# Side-chain replacements in a minibinder against an Alteribacter DUF1850 protein

A valine set in an otherwise polar loop was the most distinctive residue of the site on the target, a DUF1850 domain-containing protein from Alteribacter. Near it lay a glycine-rich loop and strands bearing aromatic and aliphatic side chains. All structures and binding outcomes described here were computed by a model, not measured.

Target sequence: MMRTTTLLAFLLLFTGGCQSEEKLYLVISDQENDQIYVEEPITQGEQITLSWIHSVEKTPWSEIYDVTEKGQLVLTETEFESFGAGVDFSGGTMTVEDGKVVVKDIDQPVESITWLHSRNAEHTVRIGDTKKAGFEDLPHHHAIELVIEER

Starting minibinder, 69 residues: MLEIDGIKYFAPQGVDDIVLLLRPEGDNKLVYRYNLETKELKQIAEYDKKVNFFKVMHEVRPYYWIEIQ

Co-folded model of the target and the binder:
């Protein structure tokens, strides 16, 4: 029996079981008009940061999300400078680091990241240290959604 | 934190003139939208006090601006 025939049969067995090497995509879109602003590959274990300036406190806030293997967003950390936010620490571990309140280990799954985009609040999205959407890149006062899509 | 008519509110989210406010009351957490410019204050949600803060915030964040627009 020829090795080529065995390889073809072996390939048929593989086609039945292992074809999907799905990729994760970060998608930032407009909830009001369905326009896509960002559509890029992302790897599980990368961190997504949404940061802005709180309009009352006038100080920076950030939220840090992990991406799981199945493309789930998990809020893991938030950082801010004001105790007046009313954060309930039962959902995480609070410390004070370099003059900031840091709440870690939140472990809160979310379906998507949504916000009312404001260029005045300087809403900014990063993957790791790389800016993916600066506050001028998205429309002011539009509802924005960030999701992870498995494709 | 904001005080409105002698009542204190936590302010966990604020974008421009629109502020989300949180106030514990009895066995509940009350969530409000407040407009800094117009002074309109509207309760938009109510949760059992045991519901995690981050869950509350992510559940209310998607829709409060829909009512503004």
């Amino acid at each position: 029996m020829m090795r080529t025939t065995t390889l073809l049969a072996f390939l048929l067995l593989f086609t039945g079981g292992c074809q999907s090497e799905e990729k994760l995509y970060l998608v930032i879109s407009d909830q009001e008009n369905d326009q896509i602003y960002v559509e890029e590959p992302i790897t599980q274990g990368e961190q997504i940061t949404l940061s802005w300036i709180h309009s009352v406190e006038k100080t920076p806030w950030s939220e840090i999300y992990d991406v799981t293997e199945k493309g789930q967003l998990v809020l893991t950390e938030t950082e801010f400078e004001s105790f007046g936010a009313g954060v309930d620490f039962s959902g995480g571990t609070m410390t004070v680091e370099d003059g900031k309140v840091v709440v870690k280990d939140i472990d809160q799954p979310v379906e998507s990241i949504t916000w009312l985009h404001s260029r005045n609040a300087e809403h900014t999205v990063r993957i790791g240290d790389t800016k993916k959407a600066g506050f001028e890149d998205l429309p002011h006062h539009h509802a924005i959604e960030l999701v992870i899509e498995e494709r | 934190m904001l005080e409105i008519d002698g009542i204190k509110y936590f302010a966990p989210q604020g974008v421009d003139d629109i502020v989300l406010l949180l106030r514990p009351e009895g066995d509940n957490k009350l969530v409000y939208r407040y407009n800094l410019e117009t002074k309109e204050l509207k309760q938009i949600a109510e949760y059992d006090k045991k519901v995690n803060f981050f869950k509350v915030m992510h559940e209310v964040r998607p829709y409060y601006w829909i009512e503004i627009q």

Each mutant was made from, and compared with, the baseline, meaning the best design up to that point. Replacements were always in the binder and were carried forward only where stated.

## The binder strand beside the target loops

Pro12Ile replaced a strand proline that rested against target Ala85. The mutant was less likely to bind, by the model. It could not be placed reliably on the target, so no contacts were available to explain the loss.

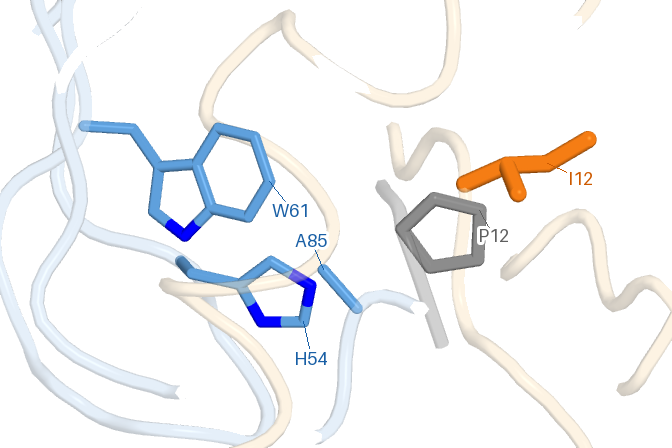
Pro12Ile overlaid on the baseline pose, with the old side chain in gray, the new one in orange, and target His54, Trp61 and Ala85 in blue. Only one of the repeated predictions is pictured each time, with dashes for its possible hydrogen bonds; the text goes by what most predictions agree on, which may be fewer bonds.

In Gly14Asp/Val19Leu/Lys55Asn, the glycine backbone had hydrogen-bonded to target His54 and Ser55, the valine had lain against target Val56, and the lysine had grazed target Gln108. The combination was predicted to destabilize the complex. No dependable pose emerged. Larger side chains at binder positions 14 and 19 may have crowded the target loop, although neither was tested alone.

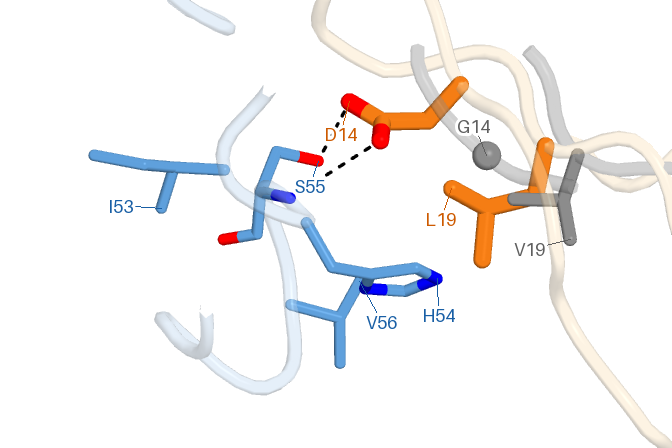
Gly14Asp and Val19Leu beside target Ile53, His54, Ser55 and Val56.

Leu2Met/Asp16Thr/His58Met spanned the interface. Binder Leu2 had touched target Val56, Asp16 had hydrogen-bonded to target Ser55, Ser118 and His141, and His58 had bonded to target Tyr65 while leaning on Val110. By the model, binding became far less likely. The binder's position was uncertain, plausibly because polar anchors were disturbed in both its loop and its helix.

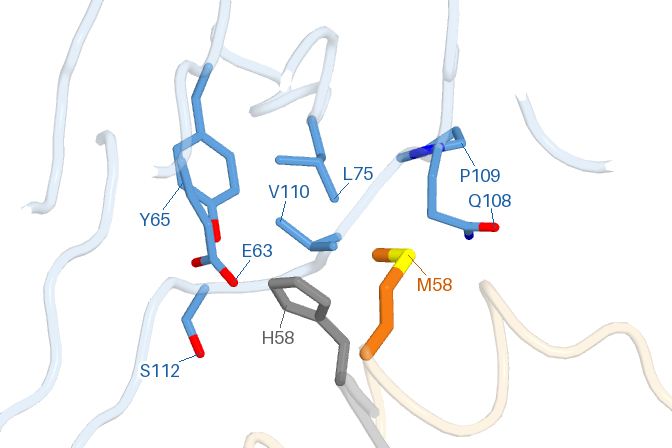
His58Met overlaid on the baseline pose, with target Glu63, Tyr65, Leu75 and Val110.

Gly14Asn/Val15His/Asn52Thr altered the glycine bonded to target His54 and Ser55, a valine that met target Ser55 and His123, and an asparagine that skimmed target Ser90, Gly91 and Gln108. A less stable complex was predicted. Binder Asn14 hydrogen-bonded to target Trp52 and Ser55, His15 lay against target Trp115 and Leu116, and Thr52 brushed target Gln108. However, binder Leu2 and Phe10 lost their packing against target Val56 and Ala85, respectively, which may have outweighed the gains.

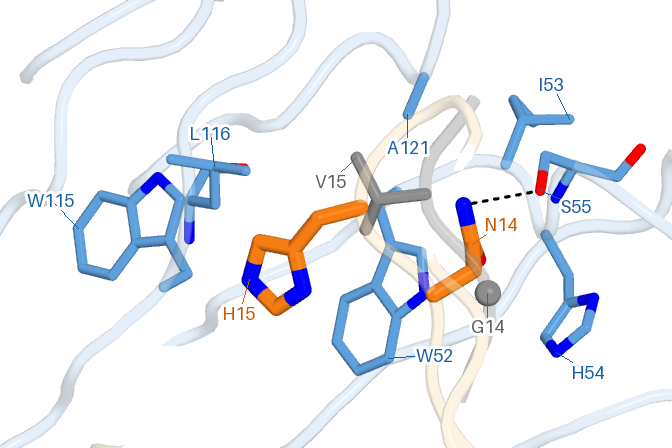
Gly14Asn and Val15His among target Trp52, His54, Ser55, Trp115 and Leu116.

## The helix face and the interface rim

Tyr64Leu replaced a helix residue that had no consistent partner on the target. The mutant was more likely to bind, by the model, and became the baseline. Leu64 only brushed target Leu116, while the binder lost contacts from Gly14 to target His54 and from Pro62 to target Thr114. These contacts did not explain the gain, though leucine's preference for helices may have helped.

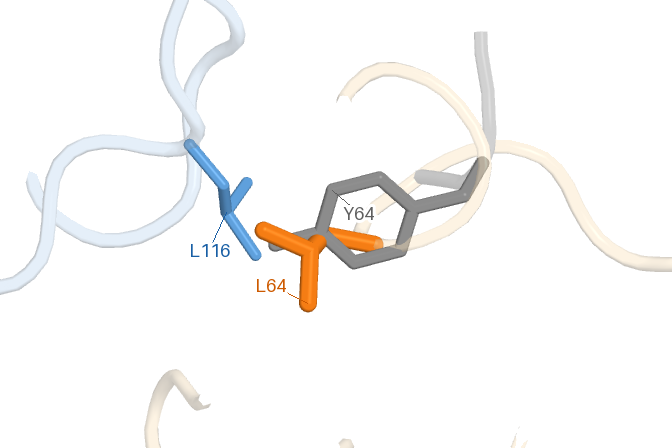
Tyr64Leu next to target Leu116.

Leu36Phe enlarged a loop residue that sat against target Val56. This single replacement was predicted to destabilize the complex greatly. Phe36 still reached the valine, but the binder shifted and its Phe54 lost packing against target Gln108. The rigid ring probably needed more room than this spot offered.

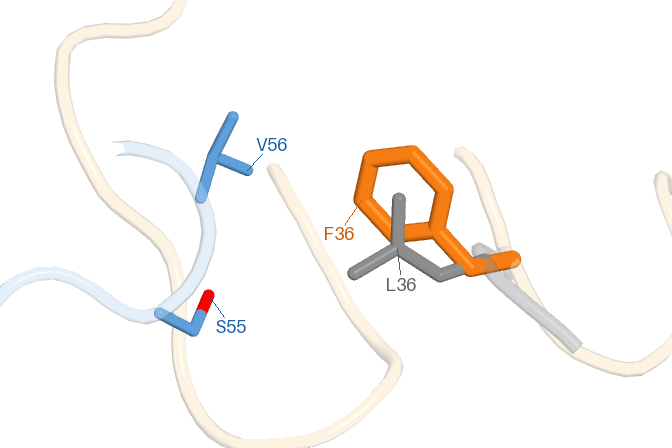
Leu36Phe beside target Ser55 and Val56.

Asp16Glu/Phe54Met/Lys55Arg changed the aspartate bonded to target Ser55, Ser118 and His141, the lysine near target Gln108, and a phenylalanine seated in a target patch that included Leu75, Thr78, Phe89, Val103 and Ile106. The model rated binding less likely. Glu16 bonded to target Ser118, Asn120 and His141, and Arg55 lay along target Gln108, but Met54 reached only Leu75, Thr78 and Ile106 of the patch. Binder residues 14 to 16 also lost backbone bonds to target Ser55. Either a displaced strand or poorer hydrophobic coverage could have been responsible.

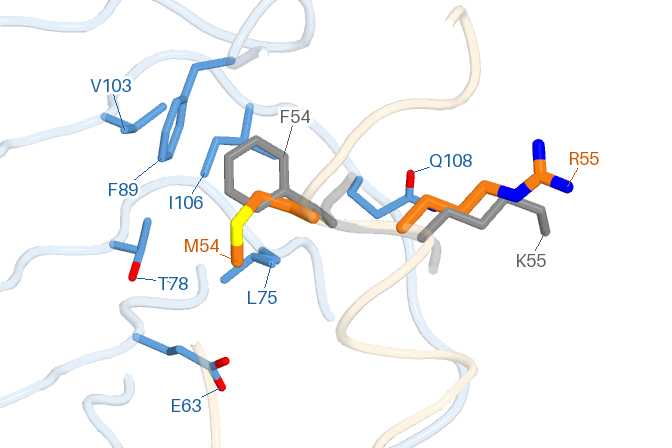
Phe54Met and Lys55Arg with target Leu75, Thr78, Phe89, Val103, Ile106 and Gln108.

## The binder sheet and its flanking contacts

In Gln13Glu/Glu25Asp/Val56Ile, the glutamine had lightly touched target His54, whereas binder Glu25 and Val56 had no lasting target contacts. Strong destabilization was predicted. The model settled on no reliable pose, and the sparse original contacts left the cause unexplained.

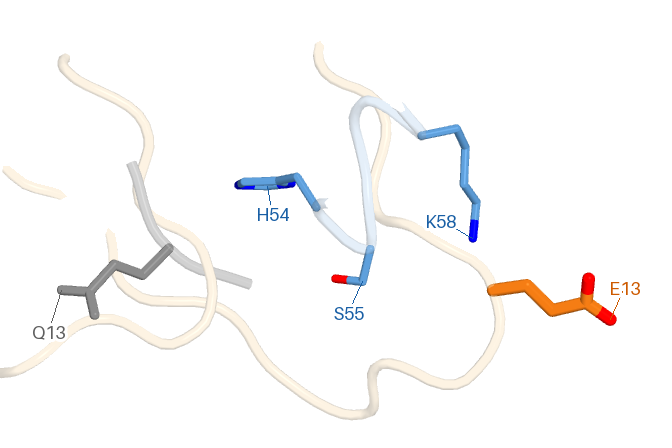
Gln13Glu overlaid on the baseline pose, near target His54, Ser55 and Lys58.

Pro12Ile/Gln13Glu/Leu22Gln changed a proline that now grazed target His54 and Trp61, the glutamine near target His54, and a leucine without a steady target partner. The set was predicted to stabilize the complex and joined Tyr64Leu in the baseline. Ile12 skimmed target His54 and Ala85, Glu13 skimmed target Trp52 and His54, and Gln22 found no partner.

Elsewhere, binder Ala11 gained packing against target Val56, as did Phe53 against target Trp61 and Ala85, while some helix contacts with target Tyr65, Gln108 and Thr114 lapsed. A subtle reseating of the binder may have supplied the benefit. Pro12Ile and Gln13Glu had each appeared in an unfavorable mutant, so context may have mattered, and no single replacement could be credited.

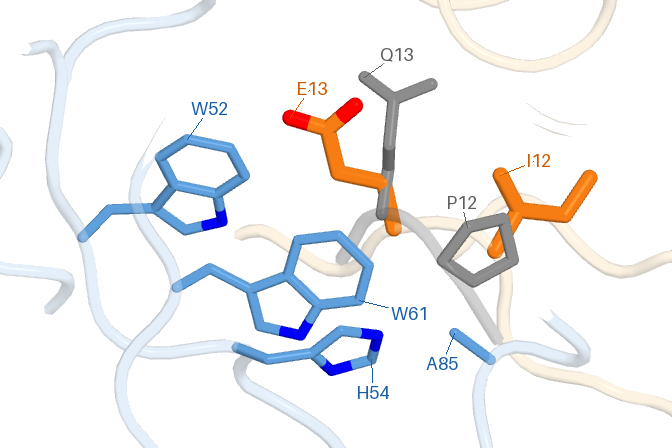
Pro12Ile and Gln13Glu with target Trp52, His54, Trp61 and Ala85.

Phe10Trp/Glu13Ala/Asp16Tyr replaced the ring lying over target Ala85 and Gly86, the glutamate near target Trp52 and His54, and the aspartate now bonded to target Ser55, Ser118, Asn120 and His141. This mutant was much less likely to bind, by the model. Its placement was unresolved. The bulky rings may have fitted poorly, and tyrosine was unlikely to reproduce the hydrogen bonds of a compact carboxylate.

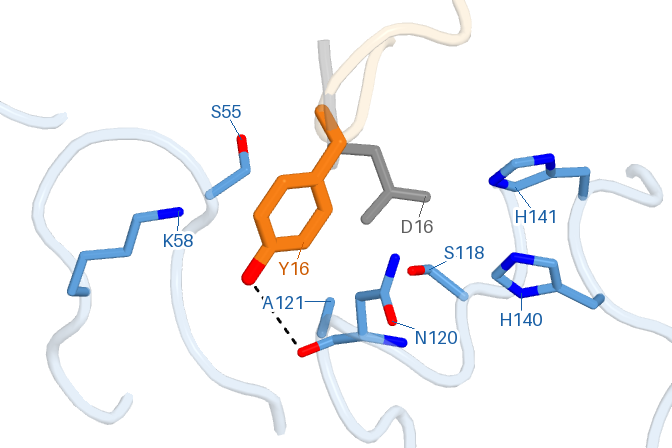
Asp16Tyr among target Ser55, Ser118, Asn120 and His141.

Ile12Leu/Asp16Asn/Phe53Arg altered the same aspartate, the isoleucine skimming target His54 and Ala85, and a phenylalanine nestled against target Trp61, Ala85, Gly86 and Val87. The predicted complex was far less stable, and no trustworthy pose was obtained. Putting a charge on a largely nonpolar surface was one possible cause, and neutralizing binder position 16 was another.

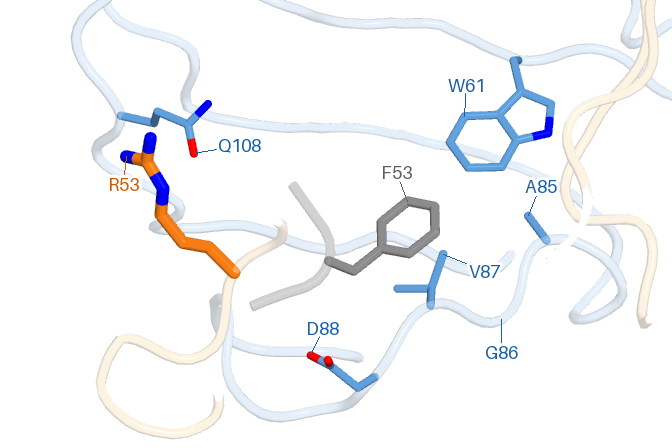
Phe53Arg overlaid on the baseline pose, with target Trp61, Ala85, Gly86, Val87 and Asp88.

In Leu2Met/Ala11Ser/Leu64Phe, the first two residues had touched target Val56, the alanine backbone had bonded to target His54 and Gly84, and Leu64 had come to rest against target Leu116. Binding was much less likely in the model. Met2 and Phe64 held no steady contacts, Ser11 only grazed target His54 and Val56, and binder Met1, Phe10 and Phe53 lost contacts too. The original aliphatic side chains probably fitted these nonpolar spots more closely, though their separate contributions were unknown.

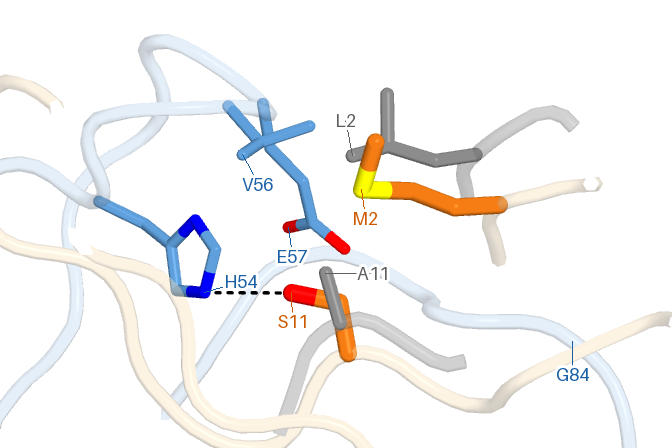
Ala11Ser and Leu2Met around target His54, Val56, Glu57 and Gly84.

Asp17Glu/Pro24Ile/Leu36Met involved two residues without regular target partners and the leucine, which by then only brushed target Val56. The replacements were predicted to destabilize the complex. Glu17 lightly met target His141, Ile24 target Gly86, and Met36 target Ser55 and Val56. Binder Phe10 moved from target Ala85 and Gly86 to Val87, Phe53 and Phe54 gained target Phe89, and Met1 lost its backbone bond to target Gly84. This suggested a less favorable alignment along the glycine-rich loop.

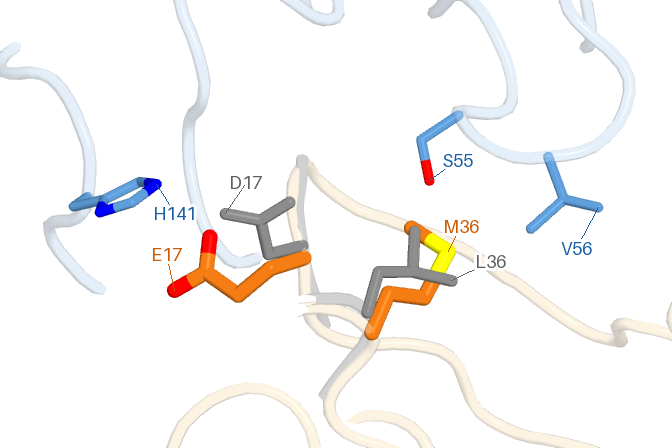
Leu36Met and Asp17Glu with target Ser55, Val56 and His141.

## The helix, the target sheet and the glycine-rich loop

Asp16Leu/Phe54Asn/His58Asn changed the aspartate bonded to the polar target loops, the phenylalanine covering target Leu75, Thr78, Val87, Val103 and Ile106, and the histidine bonded to target Glu63 and Tyr65. A large loss of stability was predicted, with no reliable placement of the binder. Mismatched polarity was a likely reason, since a nonpolar side chain took a hydrogen-bonding position and a small amide took a hydrophobic one.

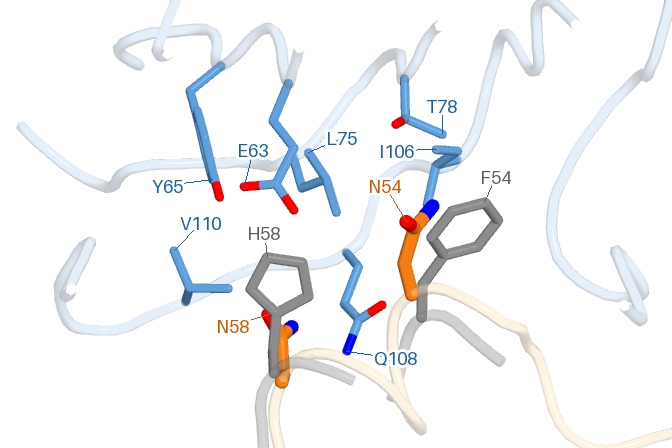
Phe54Asn and His58Asn with target Glu63, Tyr65, Leu75, Thr78 and Ile106.

Lys29Leu replaced the lysine that formed a salt bridge with target Asp88. By the model, the mutant was far less likely to bind. Leu29 made no persistent contact, and binder Met1 and Ala11 lost backbone hydrogen bonds, although the helix gained packing against target Phe89 and Tyr65. The charge pair may therefore have helped align the binder with the target loops.

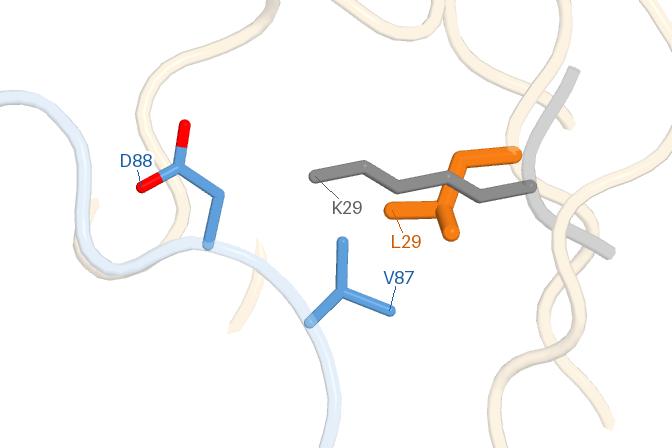
Lys29Leu beside target Val87 and Asp88.

Met57Leu exchanged a helix methionine lying against target Trp52 and Trp61 for a branched side chain of similar size. It was predicted to destabilize the complex severely. The binder adopted another pose, with Leu57 against target Thr114. Methionine's flexible, sulfur-containing chain probably fitted the tryptophan rings in a way leucine could not.

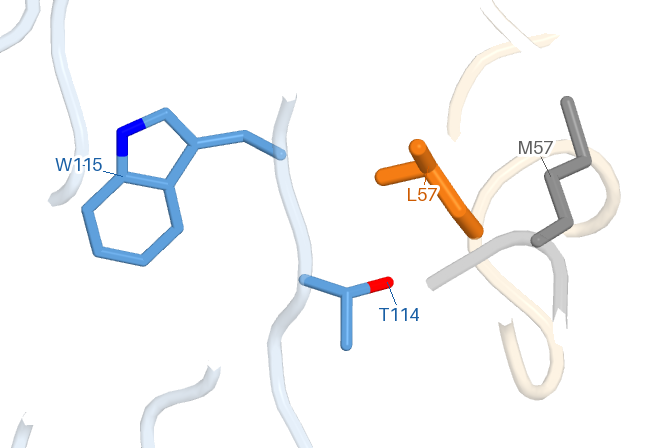
Met57Leu with target Thr114 and Trp115, the baseline binder being overlaid on the new pose.

In Glu13Gln/Lys55Trp/Trp65Phe, the glutamate had skimmed target Trp52 and His54, the lysine backbone had bonded to target Gln108, and the tryptophan had covered target Thr114, Trp115, Leu116 and Ala143. The model found binding far less likely. The binder sat differently, with Gln13 against target Trp115 and Leu116 and neither new ring steadily engaged. Loss of the broad indole, added bulk at position 55, or both may have unseated the helix.

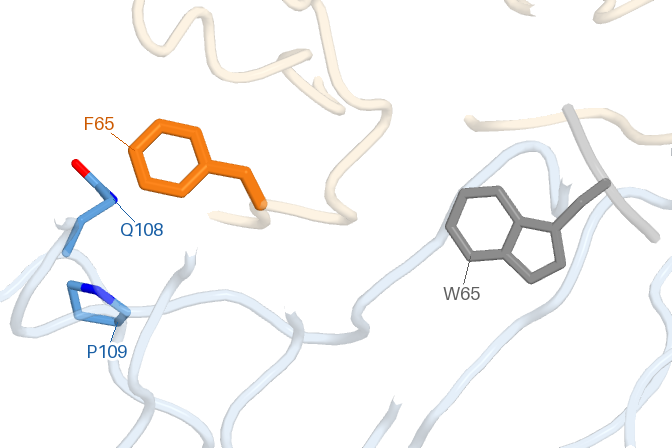
Trp65Phe with target Gln108 and Pro109, the baseline binder being overlaid on the new pose.

Phe53Lys replaced the ring that contacted target Trp61, Ala85, Gly86 and Val87, at a position whose backbone bonded to target Asp88. Marked destabilization was predicted, and the binder could not be positioned with confidence. As in the mutant carrying arginine here, a flexible cation appeared to be a poor substitute for a flat nonpolar ring, despite the nearby target aspartate.

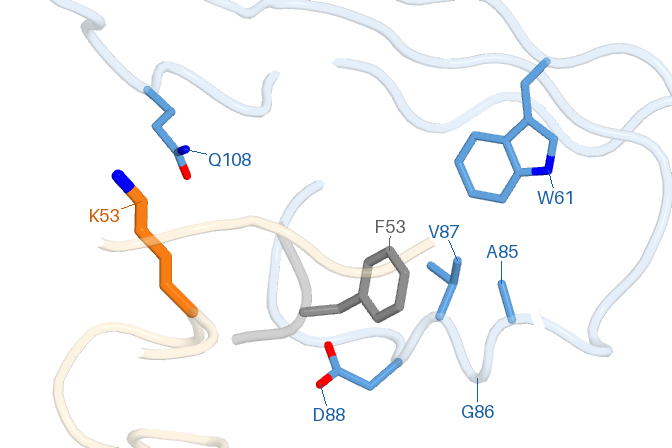
Phe53Lys overlaid on the baseline pose, with target Trp61, Ala85, Gly86, Val87 and Asp88.

## The whole interface

The best design carried Pro12Ile/Gln13Glu/Leu22Gln/Tyr64Leu and was far more likely to bind than the starting design, by the model. Its interface was predicted with confidence.

Final sequence: MLEIDGIKYFAIEGVDDIVLLQRPEGDNKLVYRYNLETKELKQIAEYDKKVNFFKVMHEVRPYLWIEIQ

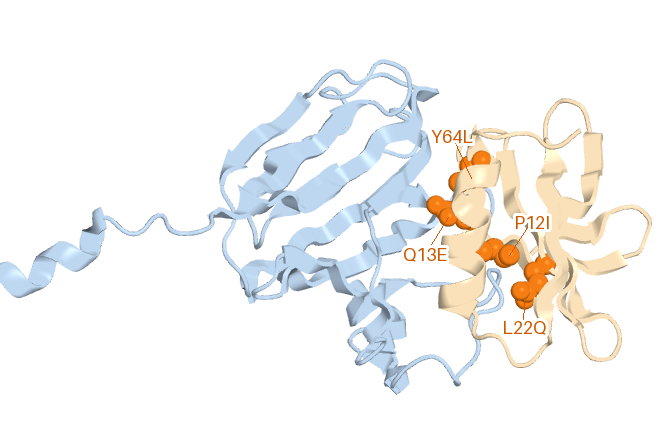
The final complex, with the target in pale blue, the binder in pale orange, and side chains that differ from the start as orange spheres.

The predictions favored keeping the central contacts, with gains coming from replacements at or beyond the rim. Single replacements gave the clearest preferences: an aromatic Phe53 against target Trp61 and the glycine-rich loop, a flexible Met57 against target Trp52 and Trp61, a positive Lys29 opposite target Asp88, and leucine over phenylalanine at position 36 beside target Val56.

Less directly, the combined mutants favored Phe54 on the hydrophobic patch around target Leu75, Trp65 over target Trp115 and Leu116, and a hydrogen-bonding His58 near target Glu63 and Tyr65. They also favored a short carboxylate at position 16, facing target Ser118, Asn120 and His141, and small residues at positions 11 and 14, whose backbones paired with target Gly84 and Ser55. The model disfavored positive or polar side chains in place of the helix phenylalanines, aromatic bulk beside target Val56, and loss of the salt bridge to target Asp88. New side-chain contacts generally did not compensate when backbone bonds to the target loops were lost.